Editing an antibody against a GIY-YIG nuclease family protein

The target is a GIY-YIG nuclease family protein from Bacteroidota, possibly just one domain of it.

Target sequence: MRQYNFFTYILTNHDRTVLYTGVTKDLEIRLIQHYFGSDNKDSFTAKYKCFYLVWFERHQYVQHAIDKEKQIKGLSRNKKIAMIEAENKNWTFLNKEIMEWPPIDPRADSSLRSE

Starting antibody Fv, with the heavy chain (HC) and light chain (LC) each numbered sequentially: VH: EVQLQQSGPELVKPGASVKMSCKASGYLFTAFEIHWVKQKPGQGLEWIGYISPLVDDTKYNEKFKGKATLTSDKSSSTAYMELSSLTSEDSAVYYCARLHFKNYWGQGTLVTVSA VL: DIVMTQSPATLSVTPGDRVSLSCRASQSISGFVHWYRQKSHESPRLLIKYIRRLESGIPSRFSGSGSGSDFTLSINSVEPEDVGVYYCQNEDDGLITFGSGTKLEIK

In silico complex, binder last:
Amino acid sequence: MRQYNFFTYILTNHDRTVLYTGVTKDLEIRLIQHYFGSDNKDSFTAKYKCFYLVWFERHQYVQHAIDKEKQIKGLSRNKKIAMIEAENKNWTFLNKEIMEWPPIDPRADSSLRSE
Amino acid sequence: EVQLQQSGPELVKPGASVKMSCKASGYLFTAFEIHWVKQKPGQGLEWIGYISPLVDDTKYNEKFKGKATLTSDKSSSTAYMELSSLTSEDSAVYYCARLHFKNYWGQGTLVTVSA
Amino acid sequence: DIVMTQSPATLSVTPGDRVSLSCRASQSISGFVHWYRQKSHESPRLLIKYIRRLESGIPSRFSGSGSGSDFTLSINSVEPEDVGVYYCQNEDDGLITFGSGTKLEIK
Repeated sequence: MRQYNFFTYILTNHDRTVLYTGVTKDLEIRLIQHYFGSDNKDSFTAKYKCFYLVWFERHQYVQHAIDKEKQIKGLSRNKKIAMIEAENKNWTFLNKEIMEWPPIDPRADSSLRSE
Repeated sequence: EVQLQQSGPELVKPGASVKMSCKASGYLFTAFEIHWVKQKPGQGLEWIGYISPLVDDTKYNEKFKGKATLTSDKSSSTAYMELSSLTSEDSAVYYCARLHFKNYWGQGTLVTVSA
Repeated sequence: DIVMTQSPATLSVTPGDRVSLSCRASQSISGFVHWYRQKSHESPRLLIKYIRRLESGIPSRFSGSGSGSDFTLSINSVEPEDVGVYYCQNEDDGLITFGSGTKLEIK
């Protein structure tokens, strides 16, 4: 079985009141997707503006990332907060450490090219 | 600004040990692995291993098991590598680096093993 | 373990040349191939990640391609500042392997 880098991660909104847990094999691309959203407003991260990365863990195997995601989703809110604060006491947004932030919207650039 | 500041050059005798440091600043130290890379003069790059500072989880290149020991100190945001039973084959520049996402390298620590 | 073999070992060129640097894996690998340049007396610098994704701040004359076991870094018009040693890097099963290196120099 081939093994890839996989990430379990937690996003929050600007005020740090809402939490979103996910798994991805490409954290940079996933952050861009969350930031620009789908073209509908029904996604959790678009609705609550959960764009800010506060915690992640790299896994060599997808099943470990999925298992960690399930573990996190089963925690009470207070336990999730304790887990985040064990690594990231000040709730620092880690987006700038993952990629250039904020990202450039590819759709906005197409309007400049049509001049 | 992210910096990985490495300790100064070491001149050591065969059979001795040396411990070098890599002090991180400008980012959340516990969230990112620190990798170590060897480069003999005029030669290529050779990966030694990494440490995950939050829980001191490590992974080593098999060639360096028993040679290198990776540790970290979360309170000082510093990673360490100790090389044991030094021989002339250990004479090299040793880099610490953050390799995933934004990529940062220390300036290197020169180790010279001389009788 | 995967061995990454780069060719040529040394490449002497004239500014403005288009060059291609080869990296061959000992077995077929996923898309976890990255490219670095190391200038004399400096730390390595990431140029391209995941075969073809250009790192921020790297000039567009650099590009990457390949699949399976064969990967290429291309410079479409070499500049004098491009002198250095180029390394490919693989990551598989949490293990990192650097290629043997290609030295790029100006004639």

All structures and binding changes here were predicted by a computational model, and none was measured.

Design 1. HC Y27K/LC S56G changed residues on both chains. HC Tyr27, in CDR-H1, had packed against target Glu97, and LC Ser56, in CDR-L2, against target Glu100. With these edits, the binder was predicted to grip the target far worse than the starting design. The lysine only grazed target Thr92, the glycine had no steady partner, and nearby HC Phe32 also lost touch with Glu97. A positive charge near a glutamate looks attractive on paper, but no salt bridge formed, and the flexible lysine was probably a poor substitute for a flat ring. The start remained the current lead.

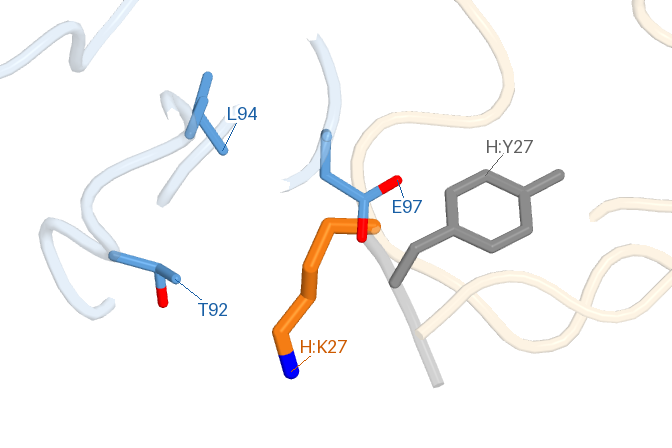
HC Y27K near target Thr92, Leu94 and Glu97, with the old side chain in gray, the new one in orange and target residues in blue. Dashes in these pictures mark polar contacts in a single prediction; a bond that most other predictions lack is treated as absent in the text.

Design 2. In HC T30H/LC E91W, the outgoing threonine had hydrogen-bonded to the backbone of target Glu87, and the outgoing CDR-L3 glutamate had formed a salt bridge with target Arg58. The modelled complex seemed much more loosely bound. HC His30 still hydrogen-bonded to Glu87 and packed against it, but LC Trp91 only brushed target Asn5, and LC Phe32 came away from target Tyr4 and Asn5. Replacing a charged partner with a bulky ring may have unsettled the light chain's side of the interface, though the histidine could share the blame. Neither edit was kept.

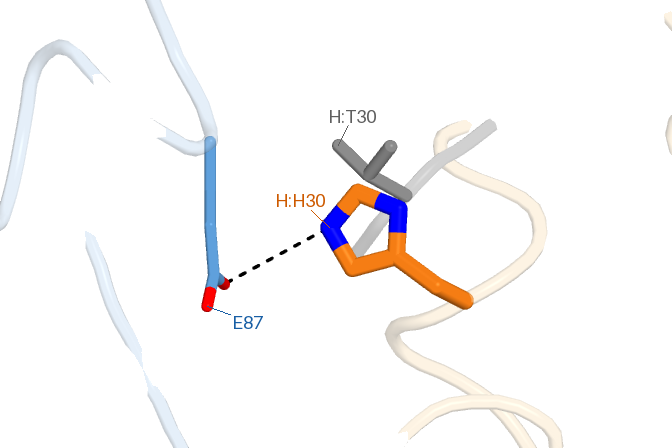
HC T30H beside target Glu87.

Design 3. HC Y27I/HC F32Y altered both aromatic residues of CDR-H1. Tyr27 had rested on target Glu97, and Phe32 on target Phe56, Glu97 and Ile98. The pair severely compromised predicted affinity and was dropped. The model could not place the antibody with confidence, so there were no new contacts to interpret. Losing the ring at 27, or pushing a hydroxyl toward a largely greasy patch at 32, could each have been costly.

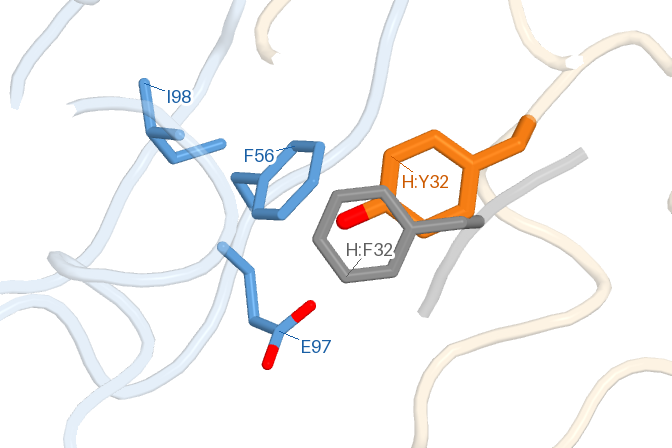
HC F32Y with target Phe56, Glu97 and Ile98.

Design 4. LC D92Y replaced a CDR-L3 aspartate that had made only glancing contact with target Gln3. With this edit, the binder was predicted to grip the target better. The tyrosine packed against target Arg2 and Gln3, while LC Arg53 picked up a contact with target Ile29. A broad ring can lie along the carbon stretches of long polar side chains, which probably let it use the target's N-terminal loop better than a short aspartate could. This became the current lead.

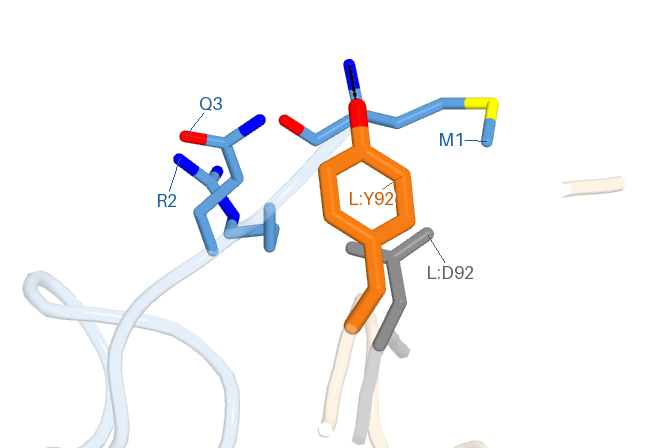
LC D92Y next to target Met1, Arg2 and Gln3.

Design 5. HC L54A/LC R52Q shortened two side chains. HC Leu54, in CDR-H2, had packed on target Glu87, and LC Arg52, in CDR-L2, had brushed Arg113, Ser114 and Glu115 in the target's tail. The computed complex seemed more tightly bound than the current lead. The alanine still reached Glu87, and the glutamine made no lasting contact with the target. The contacts do not explain the gain or assign it to either edit. Both were carried forward.

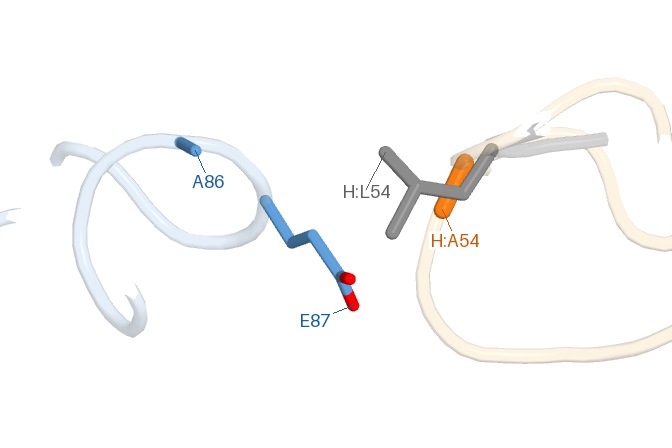
HC L54A with target Ala86 and Glu87.

Design 6. HC F101G/LC D93T edited both CDR3 loops. HC Phe101 had nestled among target Phe7, Leu27, Glu28, Phe56 and Ile98, and LC Asp93 had hydrogen-bonded to target Gln60. These edits sharply reduced predicted affinity, and the current lead stood. No reliable binding arrangement emerged. Glycine has no side chain to fill a hydrophobic pocket and also makes a loop floppier, so it was the likelier cause, although this pair could not separate the two.

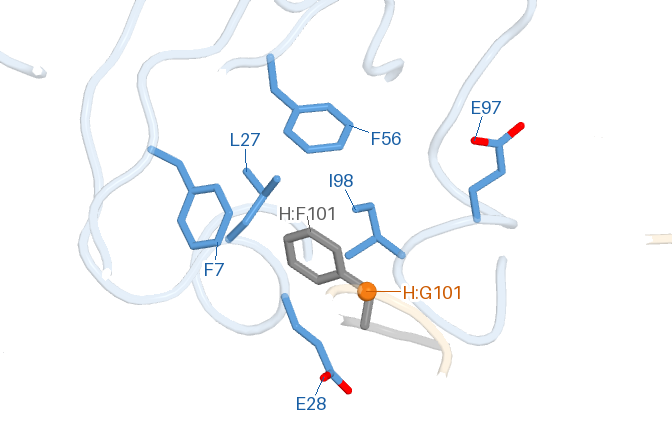
HC F101G among target Phe7, Leu27, Glu28, Phe56, Glu97 and Ile98.

Design 7. HC F101L/LC R53S put leucine in place of the same pocket-filling phenylalanine and removed a CDR-L2 arginine that had formed a salt bridge with target Asp26. The resulting binder was expected to grip the target far worse. Of the pocket residues, the leucine reached only Ile98, and the serine found no stable partner. The antibody also shifted on the target, with HC Tyr27 and Phe32 leaving target Glu97. Being hydrophobic may not have been enough at 101, though the lost salt bridge could also have contributed. The pair was discarded.

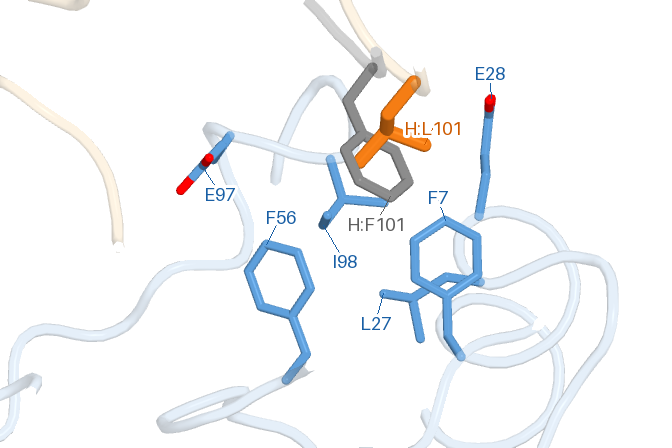
HC F101L with target Phe7, Leu27, Glu28, Phe56, Glu97 and Ile98.

Design 8. HC A54P/HC F101G combined a proline at the CDR-H2 position touching target Glu87 with another removal of the ring lodged between target Phe7, Leu27, Phe56 and Ile98. In the model, the complex seemed far more loosely bound, and neither edit was retained. The proline kept the Glu87 contact, whereas the glycine merely skimmed target Glu97 and Ile98. CDR-L3 also lost hydrogen bonds to target Asn5 and Gln60. A second large drop with a different companion edit pointed toward the emptied pocket.

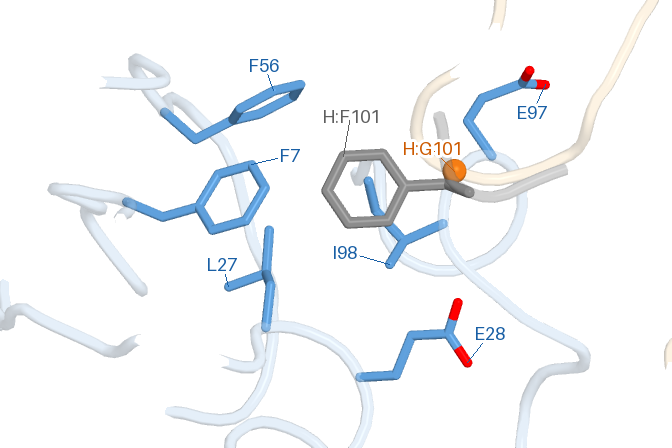
HC F101G shown with target Phe7, Leu27, Glu28, Phe56, Glu97 and Ile98.

Design 9. HC A31F/LC F32Y changed the first CDR of each chain. HC Ala31 had scarcely reached target Phe56 and Leu94, and LC Phe32 was packing on target Gln3 in the current lead. The pair boosted predicted affinity. HC Phe31 spread across target Trp55, Phe56, Glu87, Asn88 and Leu94, while LC Tyr32 packed on target Tyr4 and Asn5 and hydrogen-bonded to the Asn5 backbone. Covering that partly hydrophobic surface and adding a polar anchor apparently outweighed some losses: the Glu87 contacts of HC Thr30 and Ala54, and the salt bridge from LC Glu91 to target Arg58. Both edits joined the current lead, with the credit undivided.

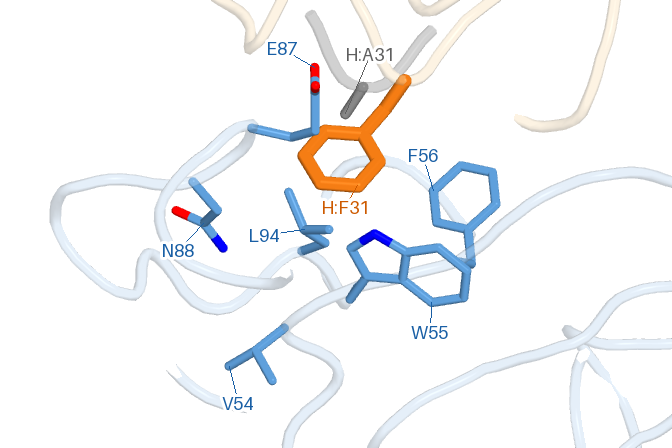
HC A31F with target Val54, Trp55, Phe56, Glu87, Asn88 and Leu94.

Design 10. HC F101M/LC S30R swapped the ring in the target's hydrophobic pocket for methionine and replaced a CDR-L1 serine that had sat against target Gln3 and Tyr4. With these edits, the modelled binder gripped the target worse, so the current lead was unchanged. The methionine held on to target Phe7, Leu27 and Ile98 but missed Glu28 and Phe56. The arginine packed on target Met1 instead, and neighboring LC Tyr32 lost its hydrogen bond to target Asn5. Methionine's long, adaptable chain may have partly imitated the ring, which would explain a milder drop than with leucine or glycine, though the companion edits differed.

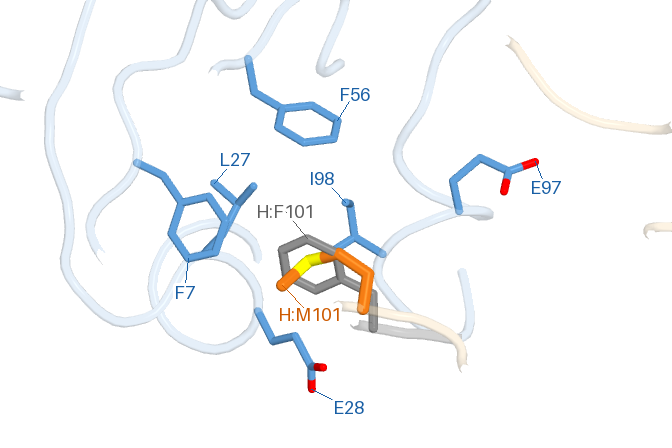
HC F101M among target Phe7, Leu27, Glu28, Phe56, Glu97 and Ile98.

Design 11. HC R98K/LC D93S exchanged two polar residues. HC Arg98, in CDR-H3, had formed a salt bridge with target Glu97, and LC Asp93 had shared a backbone-to-backbone hydrogen bond with target Arg2. The predicted complex seemed about as tightly bound as before. The lysine was left just touching Glu97, and the serine only grazed target Gln3 and Gln60. A new hydrogen bond from the backbone of HC Leu28 to Glu97 may have offset some of the loss. With no clear gain, the edits were not adopted.

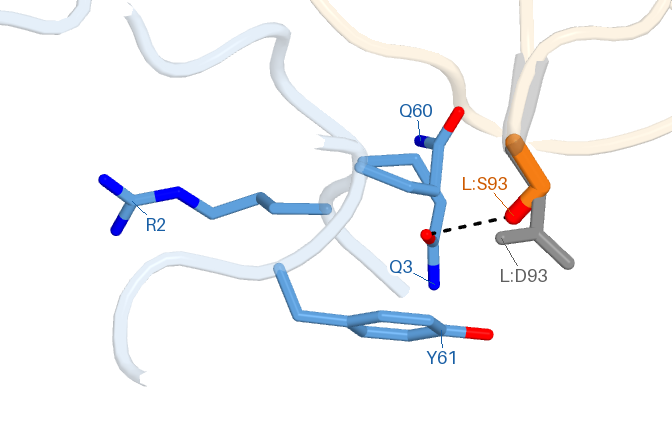
LC D93S near target Arg2, Gln3, Gln60 and Tyr61.

Design 12. HC F101D, on its own, put an acid where the ring had contacted target Phe7, Leu27, Glu28, Phe56 and Ile98. The edit badly compromised predicted affinity and was set aside. The aspartate touched only Ile98, and the effects spread, as HC Glu33 lost its packing on target Arg58 and HC Tyr50 its hydrogen bond to that residue. Here the loss could be traced to position 101 alone. Aspartate was probably too short to fill the pocket, and its charge would be costly to bury among greasy residues near target Glu28.

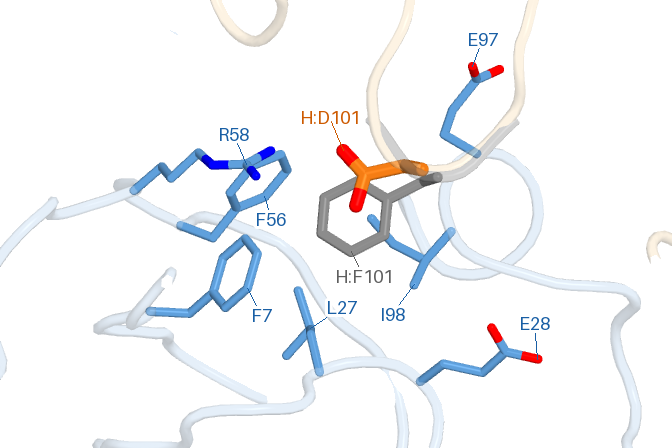
HC F101D with target Phe7, Leu27, Glu28, Phe56, Arg58, Glu97 and Ile98.

Design 13. HC L28F/HC F31I traded ring and branched side chains within CDR-H1. Leu28 had packed on target Asn88 and Leu94, and Phe31 on both of those plus target Trp55, Phe56 and Glu87. This binder was predicted to grip the target much worse. Phe28 touched target Thr92 and Leu94 but not Asn88, and Ile31 kept only Phe56. Isoleucine, like the original alanine, seemed unable to span the patch, and a ring at 28 did not cover for it. The current lead was kept.

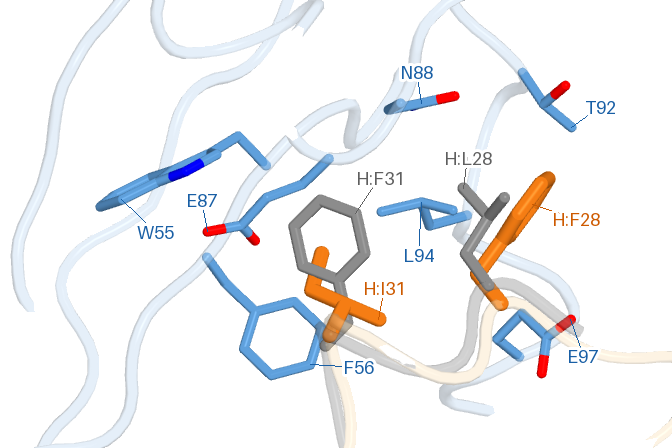
HC L28F/HC F31I with target Trp55, Phe56, Glu87, Asn88, Thr92, Leu94 and Glu97.

Design 14. HC F101D/LC S56R again put aspartate in place of the pocket's phenylalanine, this time also replacing a serine that had packed on and hydrogen-bonded to target Glu100. The computed complex seemed far more loosely bound, and the pair was rejected. HC Asp101 touched target Ile98 and formed a salt bridge with target Arg58, but HC Glu33 and Tyr50 left that arginine for target Tyr4. LC Arg56 lay against Glu100 without forming a salt bridge. The aspartate appeared to have taken over an existing partner while leaving the pocket mostly empty.

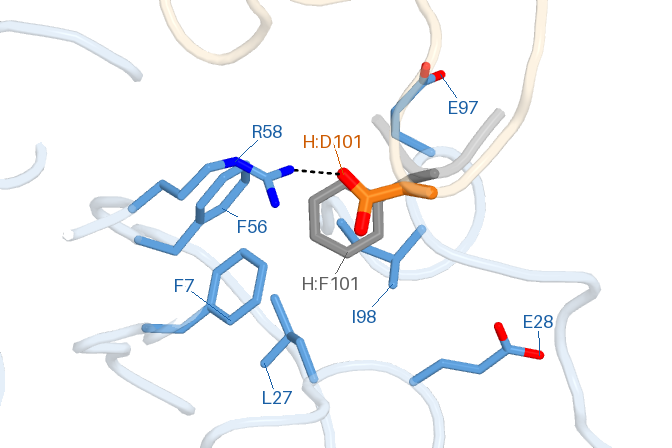
HC F101D alongside target Phe7, Leu27, Glu28, Phe56, Arg58, Glu97 and Ile98.

Design 15. HC R98D/HC F101I reversed the charge that had paired with target Glu97 and put isoleucine where the ring had filled the target's pocket. These edits greatly weakened predicted affinity and went no further. The isoleucine reached target Phe7, Phe56 and Ile98 but not Leu27 or Glu28, and the aspartate made no steady contact. Nearby HC Lys102 lost its packing on target Lys96 and Glu97 and its salt bridge with target Glu100. An acid facing this acidic stretch may have disturbed CDR-H3, on top of an incompletely filled pocket.

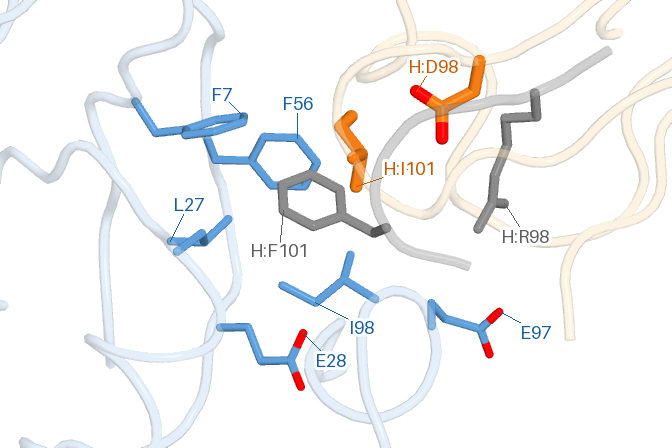
HC R98D/HC F101I with target Phe7, Leu27, Glu28, Phe56, Glu97 and Ile98.

Design 16. In HC T30M/LC Y32F, the threonine had been only lightly in touch with target Glu87, while the tyrosine had packed on target Tyr4 and Asn5 and hydrogen-bonded to the Asn5 backbone. With these edits, the binder was expected to grip the target worse. HC Met30 packed on Glu87, but LC Phe32 retained only Tyr4. That suggested the tyrosine's hydroxyl had been useful, although a cost from the methionine could not be excluded. Neither edit was kept.

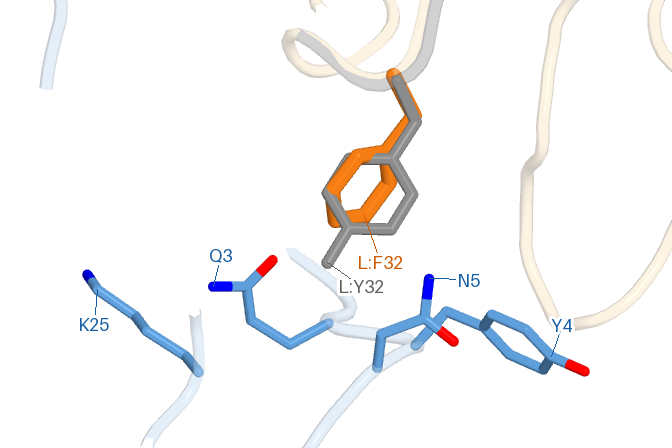
LC Y32F near target Gln3, Tyr4, Asn5 and Lys25.

The best design overall was design 9, carrying HC A31F/HC L54A/LC F32Y/LC R52Q/LC D92Y. It was predicted to bind far better than the start, and its interface was modelled with confidence.

Final sequence: VH: EVQLQQSGPELVKPGASVKMSCKASGYLFTFFEIHWVKQKPGQGLEWIGYISPAVDDTKYNEKFKGKATLTSDKSSSTAYMELSSLTSEDSAVYYCARLHFKNYWGQGTLVTVSA VL: DIVMTQSPATLSVTPGDRVSLSCRASQSISGYVHWYRQKSHESPRLLIKYIQRLESGIPSRFSGSGSGSDFTLSINSVEPEDVGVYYCQNEYDGLITFGSGTKLEIK

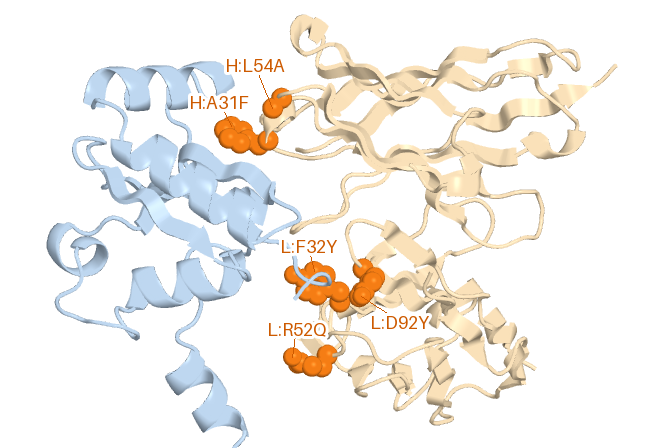
The whole final complex, with the target in pale blue, the binder in pale orange and side chains that differ from the start as orange spheres.

For this target, the predictions favored aromatic rings on its hydrophobic surfaces. The best-supported was HC Phe101, in the pocket of target Phe7, Leu27, Phe56 and Ile98. Every design with glycine, aspartate, leucine, isoleucine or methionine there fared worse, although only aspartate was tested alone. In CDR-H1, they favored Phe31 across target Trp55, Phe56 and Leu94, with Tyr27, Leu28 and Phe32 left in place. Along the target's N-terminal loop, they favored tyrosine at LC 92 for packing and at LC 32 for a hydrogen bond to Asn5.

Around those rings, the favored design matched charges: HC Glu33 with target Arg58, HC Arg98 and Lys102 with target Glu97 and Glu100, and LC Lys49 and Arg53 with target Glu28 and Asp26. There was some latitude, since lysine at HC 98 with serine at LC 93 was tolerated, and smaller residues at HC 54 and LC 52 helped as a pair. The predictions argued against shrinking the rings or putting a charge in the pocket and, on the weaker evidence of paired edits, against an acid at HC 98 or a bulky ring at LC 91.